Fitting a nanobody to a RelE/StbE toxin

The surface our nanobody covers has two parts: an exposed strand near the target's N-terminus and, beside it, a helical face where hydrophobic side chains lie among charged ones. The target is a RelE/StbE family mRNA interferase toxin from a type II toxin-antitoxin system of the Parcubacteria group.

Target sequence: MNIIVHPSFKKAYKKRIINNKKLAQKVDERVILFQTDPFHPLLKNHALTGKKQDQRAISATGDYRIVYAPLSDNRALLLDVGTHNQVY

Starting nanobody: DVQLVESGGGLVQPGGSLRLSCAASGRTSSIKIMGWFRQAPGKAREFVVAISRRGYTIDAVSLEGRFTISRDNAKNTVYLQINSLRPEDTAVYYCASNEDDGPLRFLFIESYDYWGQGTLVTVSS

All structures and outcomes here are computed, so real binding may differ. Numbering runs sequentially along each chain, without an antibody scheme.

At the start, the binder's T57 and D59 in CDR2 and framework V61 pair backbone to backbone with target I3 and V5. From CDR3, P103, L104 and F108 rest on the target's helices. Each variant is compared with the template, the best design so far.

Can you tell me if D101L, in CDR3, compromises binding? No, predicted binding is intact, and the template stays. The aspartate only grazes target I32 and the leucine makes no lasting contact, so little seems to be lost.

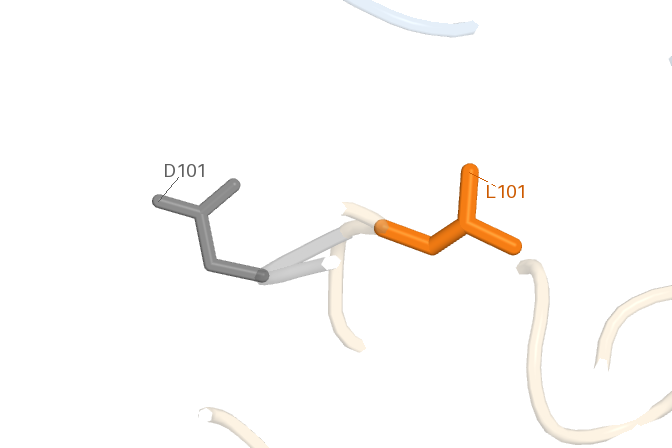
D101L with no target residue close enough to draw; close-ups show old side chains in gray, new ones in orange and target residues in blue. Here and below, any dashes link polar atoms that lie close in one sampled model; the text follows the consensus of the predictions, so the two can differ.

Is the CDR2 variant Y56S with D59W predicted to bind more strongly? No, it appears comparable and is not kept. Serine gives up most of the tyrosine's contact with target Q35, while tryptophan preserves the backbone bonds to target I3 and V5. Binder T57 loses its bond to target N2, but binder E64 gains contact with target I4 and a salt bridge to target R75, perhaps balancing the losses.

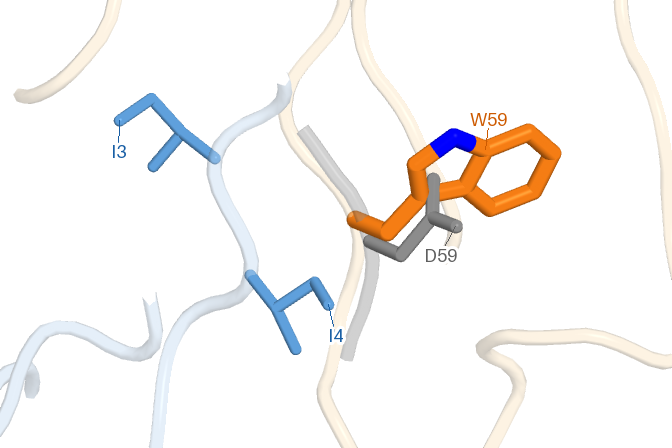
D59W beside target I3 and I4.

Suppose we are deciding whether to order L104E, in CDR3: does it bind better or worse? Far worse; predicted binding drops sharply. The leucine nestles among target F9, Y13, D28 and V31, whereas the variant cannot be placed reliably. Burying a negative charge in a largely hydrophobic site beside an aspartate is probably too costly.

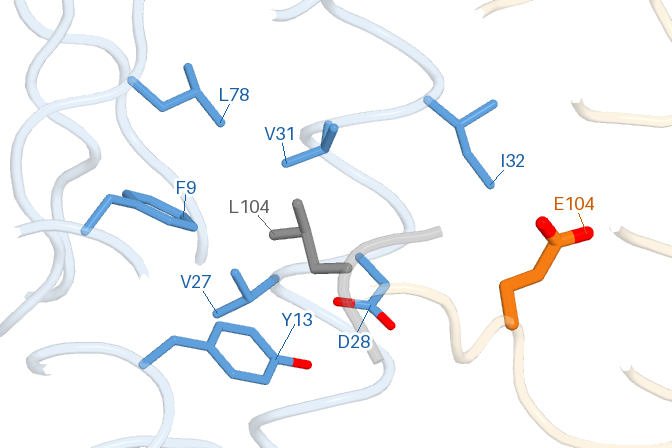
L104E laid onto the earlier pose, among target F9, Y13, D28 and V31.

How would you describe the impact of R54Q, in CDR2? Negligible, by prediction, so the template stays. The arginine just brushes target T36 and the glutamine holds no contact, suggesting a peripheral position.

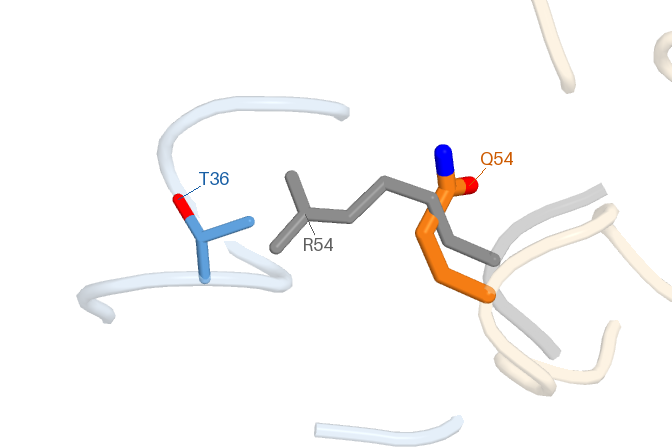
R54Q near target T36.

A quick question: does I58T in CDR2, with S111G in CDR3, improve binding? Yes, predicted binding goes up, and this becomes the template. The smaller, more polar threonine lies against target I3 as isoleucine did, and position 111 has no stable contact either way. Binder L107 gains target F9, while binder R105 loses its salt bridge to target D28. Neither substitution can be credited alone.

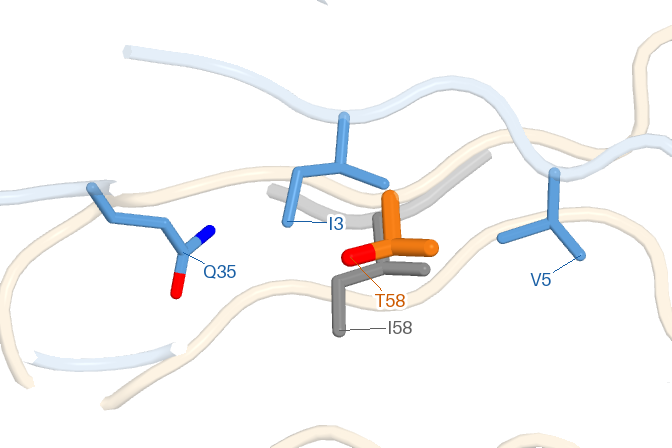
I58T with target I3, V5 and Q35.

Does the CDR3 variant G102A with R105L retain less affinity than the template? No, it is predicted to hold more, and both substitutions carry forward. Alanine settles against target D28, which glycine hardly reached. Where arginine skimmed target Y13, leucine meets target I18, and its backbone bonds to target D28. Binder D101 also closes on target I32, though binder L107 leaves target F9. Added nonpolar contact may explain the pair's gain.

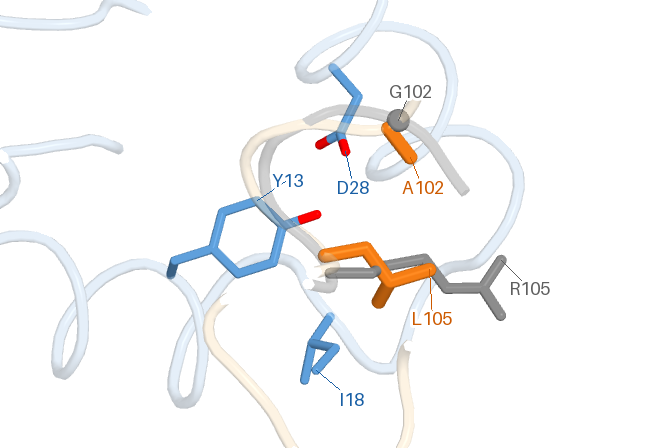
G102A and R105L with target Y13, I18 and D28.

Can you tell me if S30I in CDR1, with D100R in CDR3, compromises binding? No, modelled binding is about the same, and the template stands. Neither position engages the target before or after, which may be why even a charge reversal is tolerated.

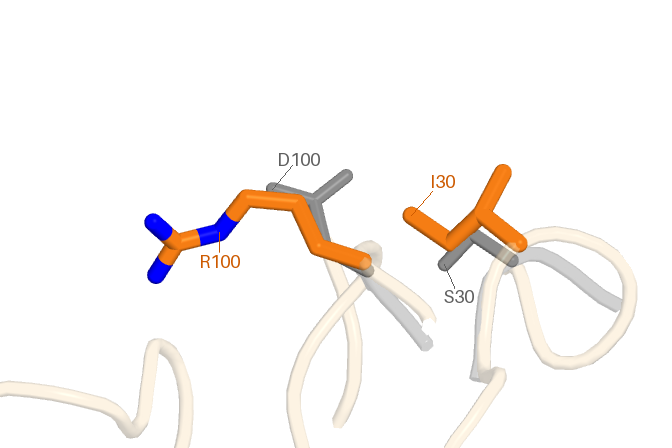
S30I and D100R, with no target residue in drawing range.

Is D59W with the CDR3 substitution L107Y predicted to bind more strongly? No, it appears to bind far more weakly. Tryptophan again keeps the strand pairing. Tyrosine lies against target V5 and K10 but lacks the leucine's backbone bond to that lysine, and binder V61 loses its packing against target V5. Since D59W was tolerated in another pair, the bulky tyrosine is the likelier cause, though it is not tested alone.

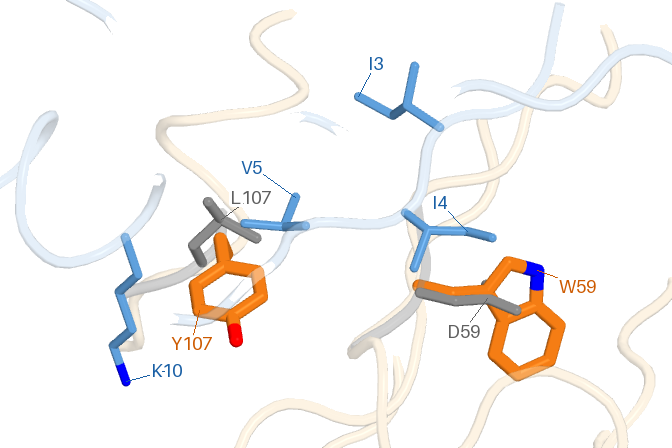
D59W and L107Y with target I3, I4, V5 and K10.

If we ordered D101L on the present template, should we expect better or worse binding? Worse; predicted binding drops. The aspartate now rests against target I32, and leucine loses that contact. Binder A102 and L105 also let go of target D28, and binder P103 of target V31. A once harmless substitution seems to unsettle the altered loop.

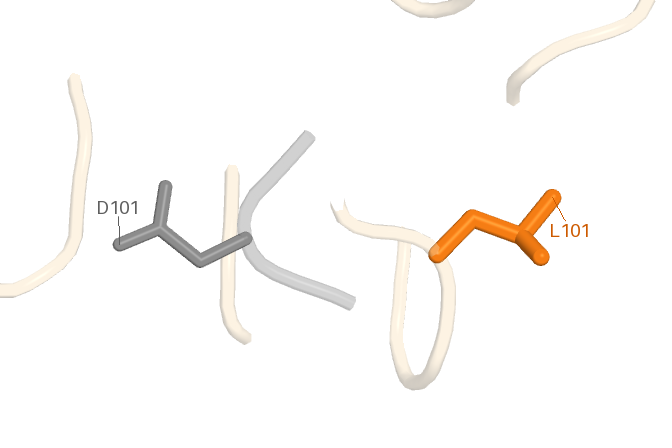
D101L, with the old binder laid onto the new pose.

How would you describe the impact of N98S with D101E, both in CDR3? Negative, the prediction suggests. Glutamate keeps the charge but is longer, and only grazes target I32, while binder L105 loses its bond to target D28. Charge alone may not suffice at 101, although N98S, which has no steady contact, could share the blame.

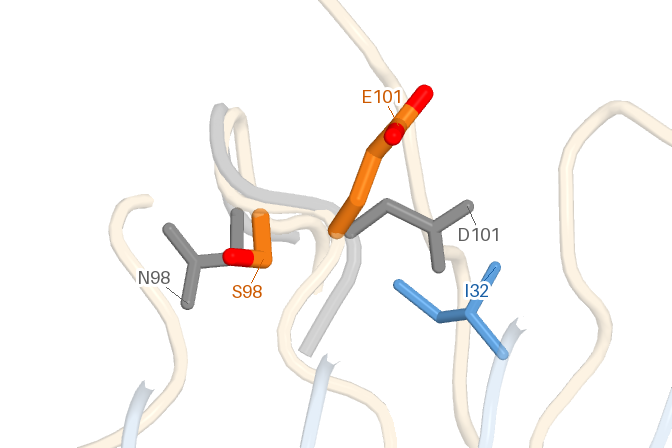
N98S and D101E with target I32.

Quickly now, does P103S, in CDR3, make the nanobody bind better? Yes, computed binding goes up, and we have a new template. Proline sat against target V31 and I32, whereas serine merely brushes target D28 and I32. Binder L107 regains target F9, but binder D101, A102 and L105 each lose a contact. The contacts do not explain the gain; perhaps the loop settles better without proline's rigid ring.

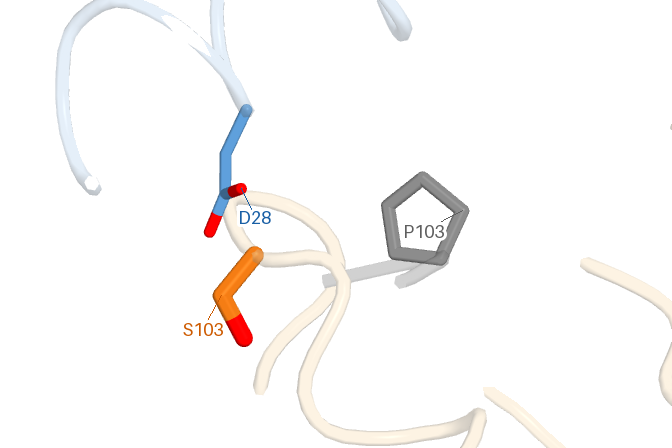
P103S near target D28, with the old binder laid onto the new pose.

Does K32Q in CDR1, with N98A in CDR3, retain less affinity than the template? Yes, it is expected to retain less. Neither binder position has a lasting contact before or after, so the interface offers no explanation.

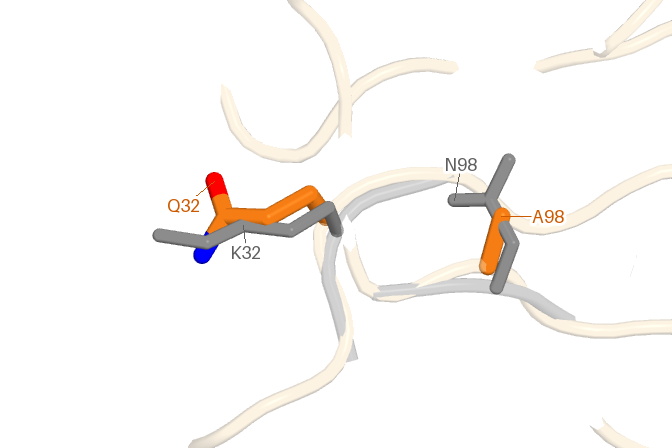
K32Q and N98A, with no target residue near enough to draw.

Can you tell me if S30I with S103P compromises binding? Yes, predicted binding is severely compromised. Position 30 stays clear of the target. Proline recovers target V31 and I32, and its neighbours regain their old contacts, but binder L107 loses its packing against target F9 and K10. That trade may be a poor one.

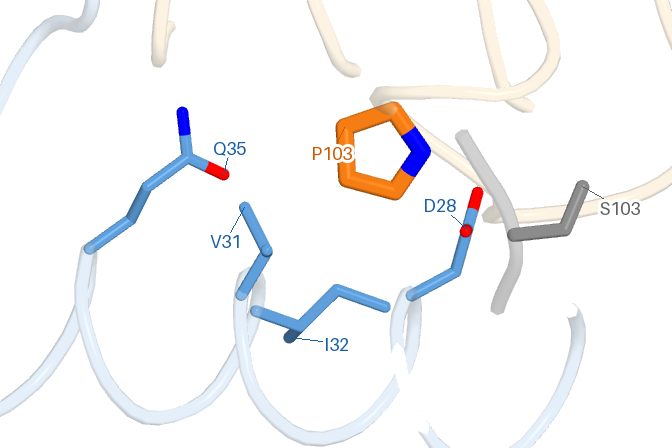
S103P with target D28, V31, I32 and Q35, the old binder laid onto the new pose.

Is D101L predicted to bind more strongly now that serine occupies 103? No, it appears to bind more weakly. Only a glancing contact with target I32 disappears, which hardly explains the drop. The aspartate may help shape this version of the loop.

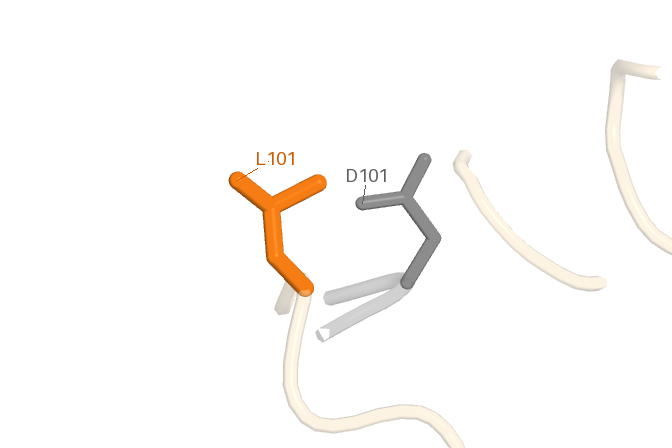
D101L, with the earlier binder overlaid on the new pose.

Before we order S30I by itself, does it bind better or worse? Neither; it is predicted to be about the same and is not kept. Serine and isoleucine both stay off the target. This points to proline, alone or in combination, as the trouble in the earlier pair.

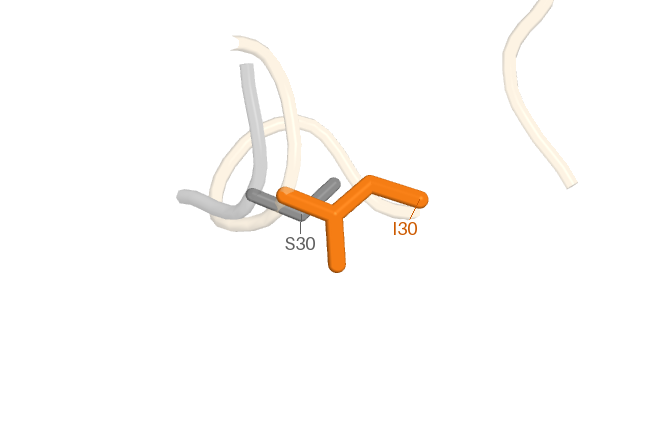
S30I, with no target residue close enough to show.

How would you describe the impact of D101L with I109E, also in CDR3? Most likely negative, as modelled. This time leucine skims target I32 just as aspartate does, and position 109 holds no contact in either form. The contacts give no reason, but D101L alone already weakens the prediction, so I109E need not be responsible.

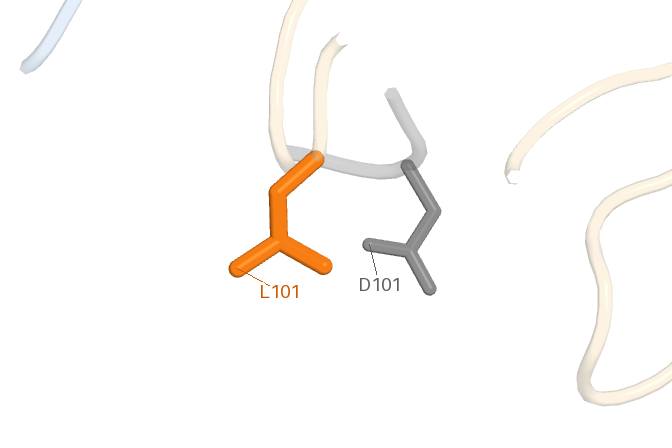
D101L, with no target residue in drawing range.

A quick question: does K32Q with S103P improve binding? No, it is predicted to bind worse. Binder position 32 remains off the interface, while proline again meets target V31 and I32 and its neighbours recover their contacts. The result fits a preference for serine at 103, though K32Q may contribute.

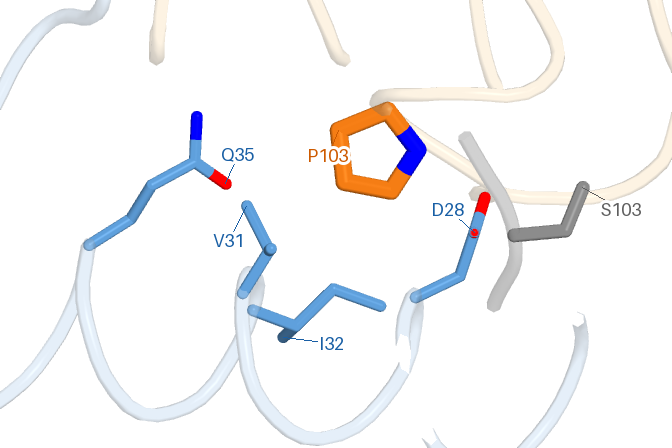
S103P beside target D28, V31, I32 and Q35, the old binder laid onto the new pose.

The best design is therefore the template carrying I58T, G102A, P103S, R105L and S111G. It is predicted to bind far better than the start, with a confidently modelled interface.

Final nanobody: DVQLVESGGGLVQPGGSLRLSCAASGRTSSIKIMGWFRQAPGKAREFVVAISRRGYTTDAVSLEGRFTISRDNAKNTVYLQINSLRPEDTAVYYCASNEDDASLLFLFIEGYDYWGQGTLVTVSS

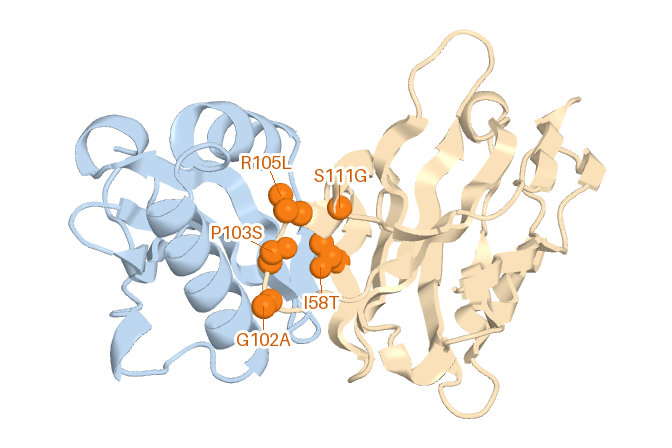
The whole final complex, target pale blue and binder pale orange, with side chains that differ from the start as orange spheres.

So what does this target want? Along its strand, the predictions favor backbone pairing from binder T57, D59 and V61 to target I3 and V5, a pairing that survives tryptophan at 59. Around it, the binder's aromatic Y56 covers target Q35 and T36, its small T58 meets target I3, and its hydrophobic V61 lies against target I4, V5, H6 and L77.

On the helices, they favor hydrophobic CDR3 side chains: L104 among target F9, Y13, D28 and V31, L105 on target I18, L107 on target F9 and K10, and F108 on target K10, Y13 and I18. The loop leading into them does best with the short side chains of D101, A102 and S103. The predictions argue against glutamate at 104, proline at 103, replacing D101 in the finished loop and, less certainly, tyrosine at 107. They do not always reward extra contacts, so the way the loop seats its hydrophobic residues probably matters more.